The target was a PTS sugar transporter from Streptomyces, or possibly one domain of it. Its binding site centred on a helix near the C-terminus, where a tryptophan lay among acidic and small nonpolar residues. The binder was a nanobody of 126 residues, numbered here sequentially along the chain rather than by an antibody scheme.

Target sequence: MPDPEENAPDIDGIIKGLGGPENVQDSSTHNHDLLVVVRDVSLVDEGALKAAGAAKVSRHSETSSFKIAIGPDVDAVVWAIES

Starting nanobody: EVQLVESGGGLVQPGGSLRLSCAASGRTFSIAGMAWFRQAPGQEREFVAGIVLRTGTTLYADSVRGRFTNSRDNSKNTLYLQMNSLRAEDTAVYYCAAKELLPSSENRKRRYKLYWGQGTLVTVSS

Here is the predicted structure of the unmutated complex.
Amino acid sequence: MPDPEENAPDIDGIIKGLGGPENVQDSSTHNHDLLVVVRDVSLVDEGALKAAGAAKVSRHSETSSFKIAIGPDVDAVVWAIES
Amino acid sequence: EVQLVESGGGLVQPGGSLRLSCAASGRTFSIAGMAWFRQAPGQEREFVAGIVLRTGTTLYADSVRGRFTNSRDNSKNTLYLQMNSLRAEDTAVYYCAAKELLPSSENRKRRYKLYWGQGTLVTVSS
């Protein structure tokens, strides 16, 4: 039985760990990875991302770009961000 | 203030096709995204397919990519899910979801409300 008030905490948790949807400048996917560019790197909480279900969090060099291993439902995260 | 009604579920053999509909009514002008989720007995609800209404971007779970197609009709009040090449593992209750953007709060954080339909059962069995 669905619980409309209890969404999957990993999706909301991922967005919160990125500093909220307003901190996401750009998002896309590659395989099962979420590729994001953030506005303020200091708002990215890697511990929160892992707690929300990210298997790995990688920052591309010293840029504001991150690759986050999410899994087969990564498109759901993009839907939640971009909508 | 947004109501979603799914239809089109049923019993179908493996390899068959079904088309689900989700009719949206009420305050639909502020809907920013629509999606299908599904839930099989004993499993968590999972994302199936989504559309970002502003851009028309369609997004899919890996398990359905290439077999399912999300679309809207010209009225923009109905979301469809065309399901082809159905498999036993597609058996689930399918739920339509809509994401309404709400007016910004005093702290200017973006606010959303998520609406769900009642679900429609799809059974894929030989």

At the outset, the nanobody's Ala35, Phe37, Phe47, Leu59 and Lys99 surrounded target Trp79, while its Arg65 formed a salt bridge with target Asp75. All structures, and all verdicts on whether binding rose, fell or held, came from computation rather than measurement. Each candidate was built from and compared with the parent sequence, the best design up to that point.

## Candidate 1: Gly33Pro

The CDR1 substitution Gly33Pro was expected to reduce affinity sharply. Glycine had only grazed target Trp79 and Ser83, and with proline no reliable binding pose emerged. The ring may have needed space, or imposed a backbone shape, that this loop could not accommodate.

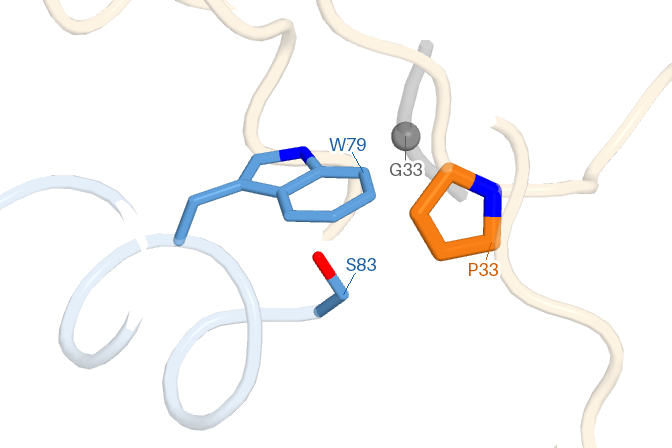
Gly33Pro beside target Trp79 and Ser83, with the old side chain gray, the new one orange and target residues blue. Throughout, dashed lines are the polar contacts of just the one model drawn; the description keeps to bonds found in a majority of the models.

## Candidate 2: Arg108Gly and Lys113Glu

Together, Arg108Gly and Lys113Glu in CDR3 were expected to enhance affinity, and both entered the parent sequence. Neither position contacted the target steadily, before or after. Elsewhere, binder Asp62 and Arg110 gained backbone hydrogen bonds to target Pro72 and Glu22, respectively. An indirect effect on loop shape or charge was plausible, but could not be assigned to either substitution.

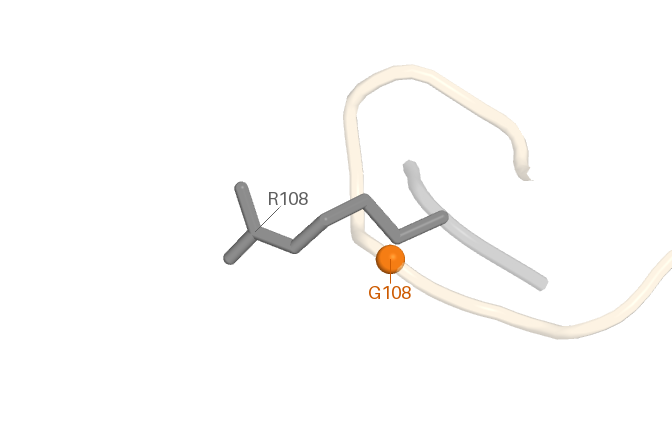
Arg108Gly, with no target residue near enough to be drawn.

## Candidate 3: Lys99Leu and Arg110Lys

Enhanced affinity was predicted for the CDR3 pair Lys99Leu and Arg110Lys, which were carried forward. Lys99 had hydrogen-bonded to the backbone of target Ala80 and Ser83, whereas leucine packed against target Trp79 and Ala80, a natural match for that nonpolar patch. Position 110 lost its hydrogen bonds to target Pro21 and Glu22, leaving only slight contacts. The pose also shifted, bringing framework Phe37 onto target Asp73 and Ala76, so the credit could not be apportioned.

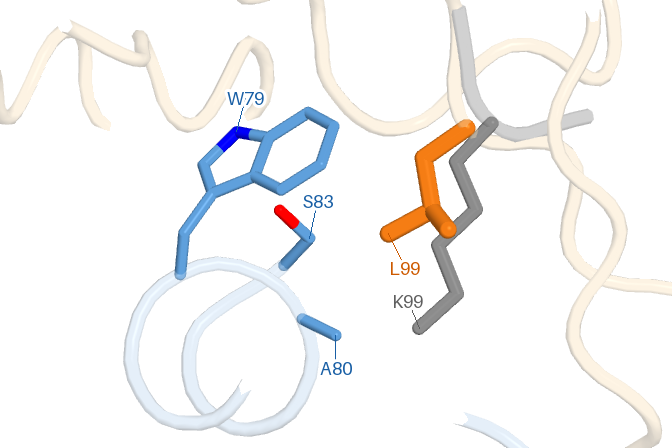
Lys99Leu near target Trp79, Ala80 and Ser83, with the old binder laid onto the new pose.

## Candidate 4: Leu99Arg

Leu99Arg, at the same CDR3 position, was expected to reduce affinity greatly. Arginine still packed against target Trp79 and Ala80 and added a salt bridge to target Asp12, but framework contacts with target Pro72 and Asp73 were lost. The ion pair apparently did not repay placing a long, charged side chain on a nonpolar surface.

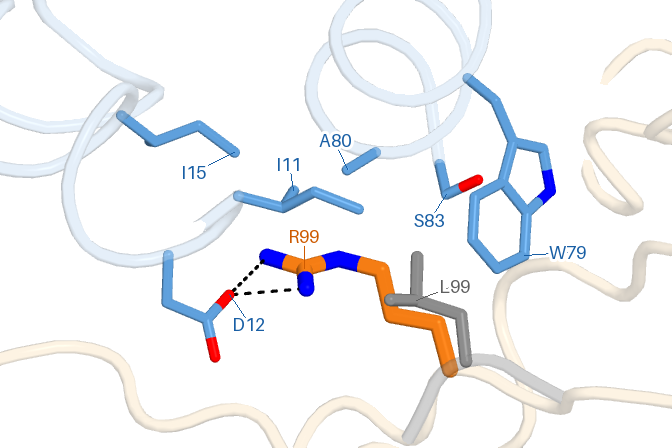
Leu99Arg among target Ile11, Asp12, Ile15, Trp79 and Ala80.

## Candidate 5: Gly50Asn

With Gly50Asn in CDR2, predicted affinity fell steeply. Glycine had scarcely reached target Trp79, while asparagine pressed against it, and binder Ala32 and Phe37 lost their packing on target Ser83 and Ala76, respectively. The absence of a side chain had probably left room for the indole ring.

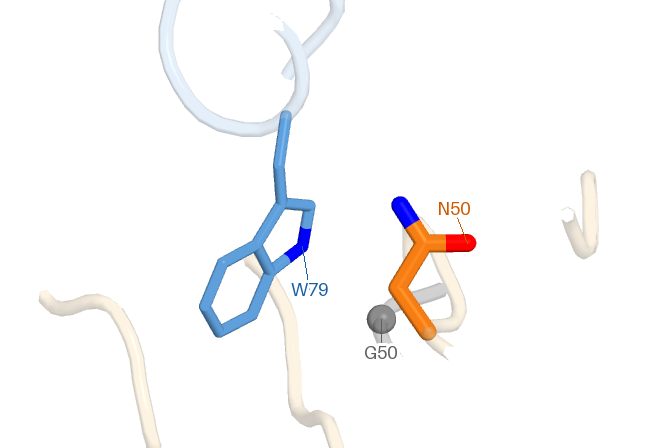
Gly50Asn next to target Trp79.

## Candidate 6: Ala32Gly

Ala32Gly in CDR1 was expected to reduce affinity. The alanine methyl had rested on target Ser83, which glycine only brushed. Losing that small contact, or loosening the loop, could have accounted for the decline.

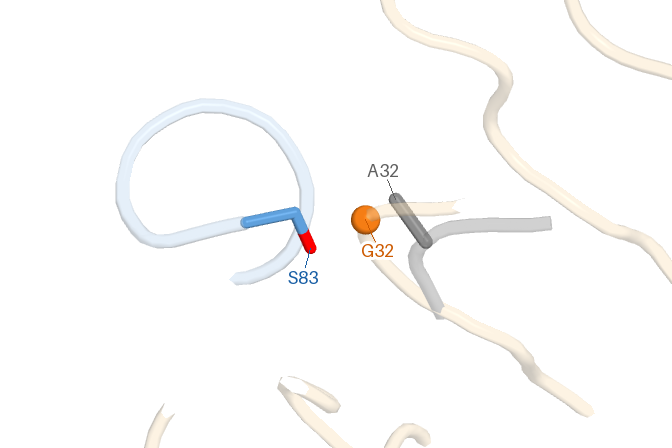
Ala32Gly beside target Ser83.

## Candidate 7: Leu114Ala

The CDR3 substitution Leu114Ala brought a large expected reduction in affinity. Leucine had spanned target Ile11 and Trp79, but alanine made no lasting contact. It was presumably too short to cover the hydrophobic surface between them.

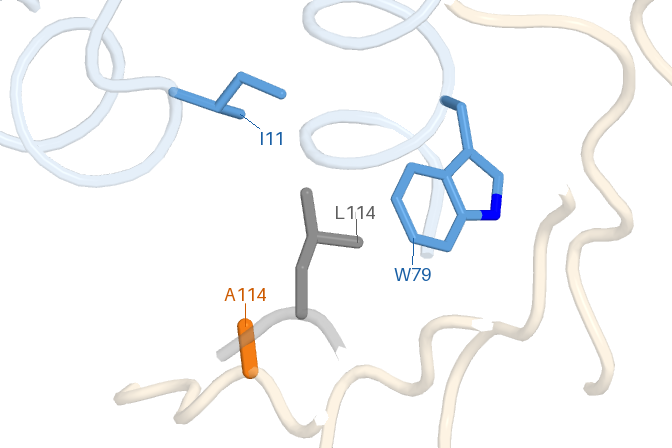
Leu114Ala with target Ile11 and Trp79.

## Candidate 8: Leu59Glu and Leu114Tyr

Combining Leu59Glu in CDR2 with Leu114Tyr in CDR3 was expected to reduce affinity severely. Glutamate kept leucine's packing on target Val78 and Trp79 but put a negative charge near target Asp75 and Glu82. Tyrosine retained target Trp79 and lost Ile11. Repulsion, poorer fit or both might have been responsible.

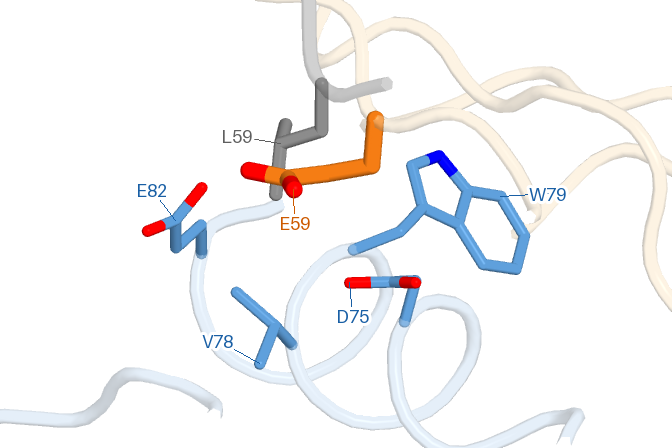
Leu59Glu amid target Asp75, Val78, Trp79 and Glu82.

## Candidate 9: Ile51Leu and Leu114Val

Ile51Leu in CDR2 and Leu114Val in CDR3 together lowered predicted affinity. Position 51 kept its backbone hydrogen bond to target Trp79, whereas valine at 114 lost that tryptophan and only skimmed target Ile11. This echoed the alanine result, although a contribution from Ile51Leu could not be excluded.

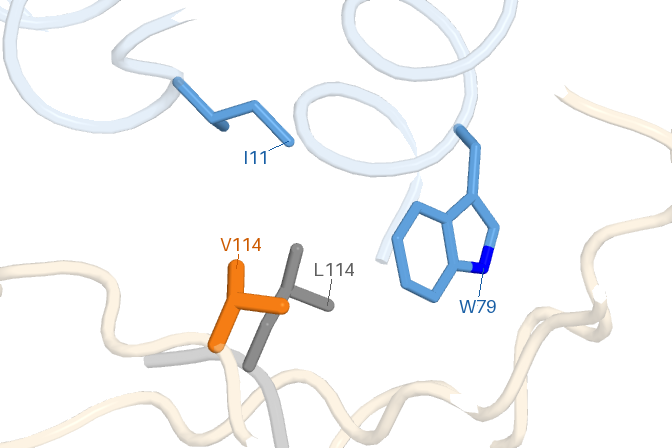
Leu114Val near target Ile11 and Trp79.

## Candidate 10: Arg111Asp

Arg111Asp in CDR3 was expected to enhance affinity and joined the parent sequence. Arginine had lightly touched target Asp12, and aspartate had no steady partner, so local contacts did not explain the gain. Farther away, framework Phe37 reached target Ile11, and Arg45 engaged target Asp73 and the backbone of Pro9, suggesting a better-seated framework.

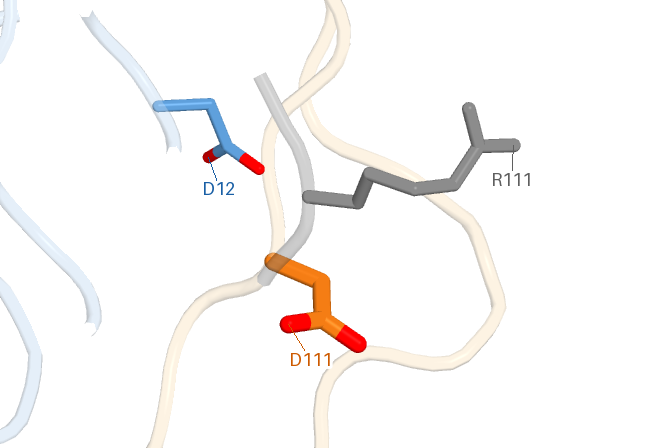
Arg111Asp with target Asp12.

## Candidate 11: Tyr112Ile

For Tyr112Ile in CDR3, the expectation was reduced affinity. Tyrosine had lain against target Pro21, while isoleucine settled on target Asp12, Ile15 and Lys16. Framework contacts with target Pro4, Pro72 and Asp73 were lost, perhaps because the smaller side chain drew the binder into a different position.

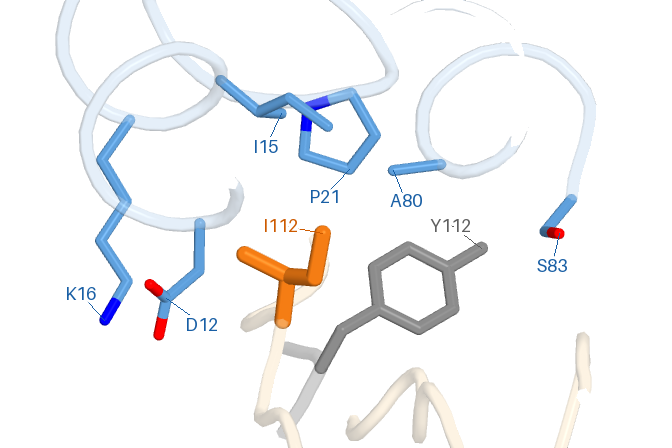
Tyr112Ile near target Asp12, Ile15, Lys16 and Pro21.

## Candidate 12: Tyr112Asn

Tyr112Asn was likewise expected to reduce affinity. Asparagine left target Pro21, hydrogen-bonded to the backbone of target Asp12 and packed against Ile15 and Lys16, while the same framework contacts disappeared. Since polar and nonpolar replacements behaved alike, tyrosine's reach or aromatic ring probably mattered.

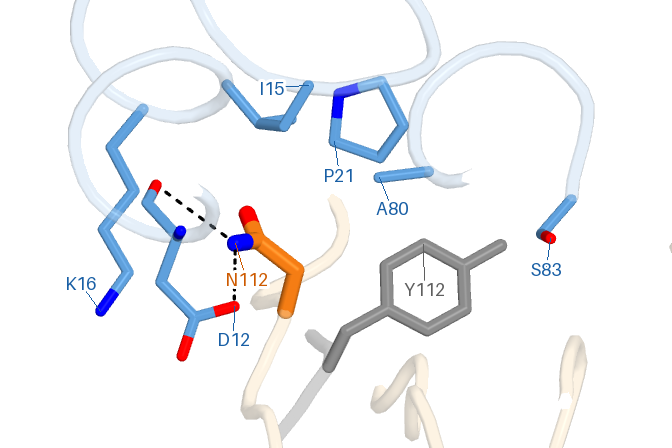
Tyr112Asn alongside target Asp12, Ile15, Lys16 and Pro21.

## Candidate 13: Ala35Leu

Ala35Leu in CDR1 was expected to reduce affinity drastically. Alanine had sat directly against target Trp79, and the leucine variant could not be placed on the target with confidence. The likeliest reading was that the larger side chain filled space the tryptophan needed.

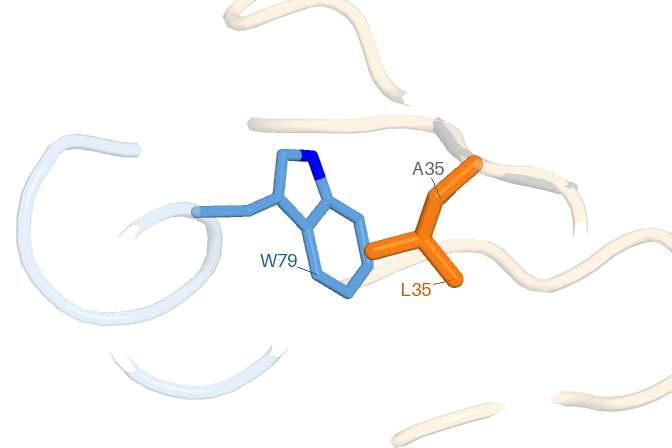
Ala35Leu beside target Trp79, with the variant laid onto the earlier design's pose.

## Candidate 14: Met34Phe

Met34Phe in CDR1 enhanced predicted affinity and was kept in the parent sequence. Both side chains made only marginal contact with target Trp79. The gains lay elsewhere: binder Gln39 packed on target Pro2, Tyr112 reached target Ala80, and Trp116 hydrogen-bonded to target Glu5. Position 34 usually faces a nanobody's core, so phenylalanine may have acted by adjusting the scaffold.

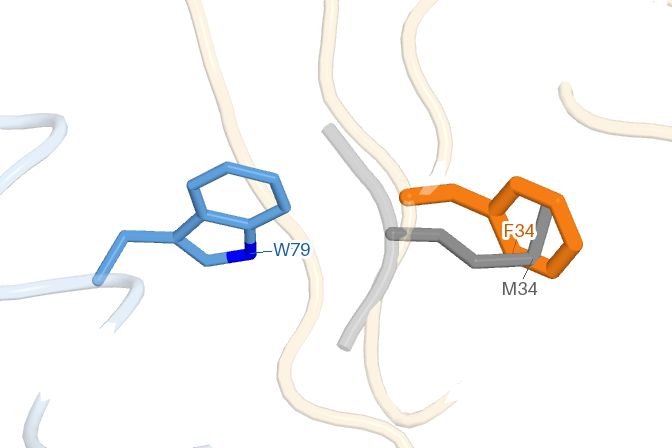
Met34Phe near target Trp79.

## Candidate 15: Val52Pro and Lys109Arg

A large reduction in affinity was expected from Val52Pro in CDR2 with Lys109Arg in CDR3. Valine had packed on target Glu82, and proline added target Trp79 and Ser83. Position 109 merely traded faint contacts with target Gly19 and Gly20 for others with Glu22 and Leu43. Framework Phe47 lost its backbone hydrogen bond with target Pro72, though which substitution caused the decline was unresolved.

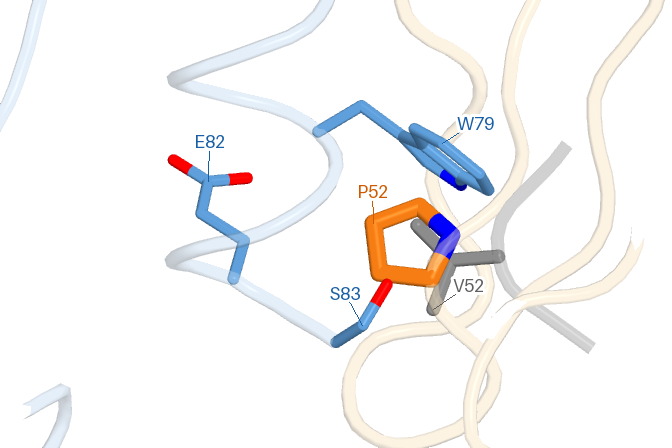
Val52Pro against target Trp79, Glu82 and Ser83.

## Candidate 16: Val52Leu

On its own, Val52Leu in CDR2 was expected to reduce affinity markedly. Leucine kept target Glu82 and added Trp79, but binder Phe37 and Arg45 lost their packing on target Asp73. As with proline, extra contact with the tryptophan accompanied framework losses, suggesting that crowding here displaced the binder.

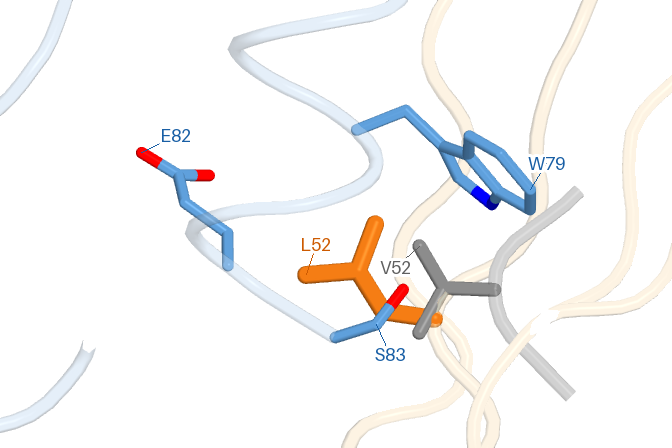
Val52Leu with target Trp79, Glu82 and Ser83.

## Candidate 17: Tyr112Ile and Leu114Glu

Pairing Tyr112Ile with Leu114Glu in CDR3 was expected to reduce affinity heavily. In the parent sequence, Tyr112 had by then spread over target Asp12, Ile15, Pro21 and Ala80, while Leu114 rested on target Trp79. The variant yielded no credible pose. Tyr112Ile alone had been less damaging in an earlier parent sequence, hinting that a carboxylate beside the tryptophan added to the cost.

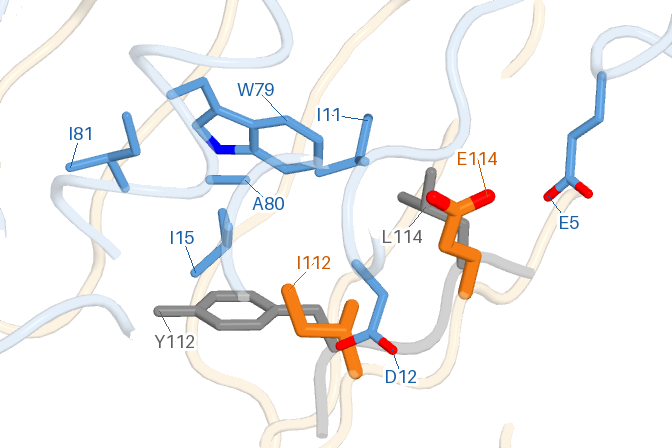
Tyr112Ile and Leu114Glu near target Ile11, Asp12, Ile15, Trp79 and Ala80.

## The resulting design

Candidate 14 was the best overall, carrying Met34Phe, Lys99Leu, Arg108Gly, Arg110Lys, Arg111Asp and Lys113Glu. Its interface was modelled with confidence, and its expected affinity was far above that of the starting nanobody.

Final nanobody: EVQLVESGGGLVQPGGSLRLSCAASGRTFSIAGFAWFRQAPGQEREFVAGIVLRTGTTLYADSVRGRFTNSRDNSKNTLYLQMNSLRAEDTAVYYCAALELLPSSENGKKDYELYWGQGTLVTVSS

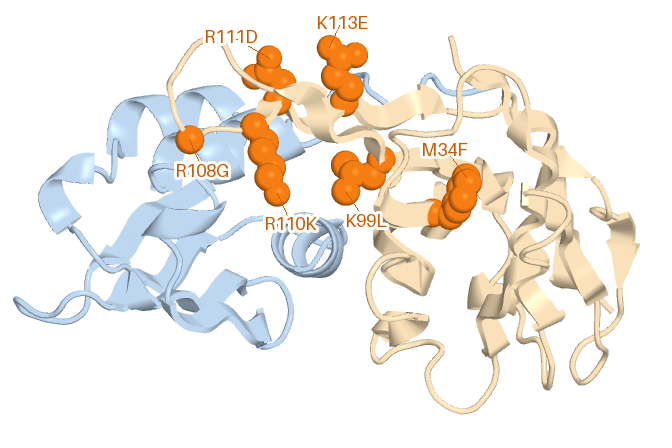
The whole final complex, with the target pale blue, the binder pale orange and side chains that differ from the start as orange spheres.

## What the target wanted

The predictions favored a closely fitted nonpolar pocket for target Trp79, lined by binder Phe37, Phe47 and leucines at 59, 99 and 114. They also favored keeping Gly33, Ala35, Gly50 and Val52 compact, with alanine retained at 32 and tyrosine at 112 reaching target Pro21.

The framework supplied much of the remaining modelled interface: binder residues 44 to 47 held target Pro72 and Asp73, with Arg45 providing a salt bridge, while Tyr95 and Trp116 met the target's N-terminal loop. Phe34 and a less positive CDR3 were favored too, probably for indirect reasons, although binder Asp111 eventually paired with target Lys16.

The changes to avoid, by these predictions, were extra bulk or proline around the tryptophan, shorter side chains at 112 or 114, and charged replacements for the pocket's leucines. A new local contact was generally a poor trade when it came with a looser framework grip on target Pro72 and Asp73.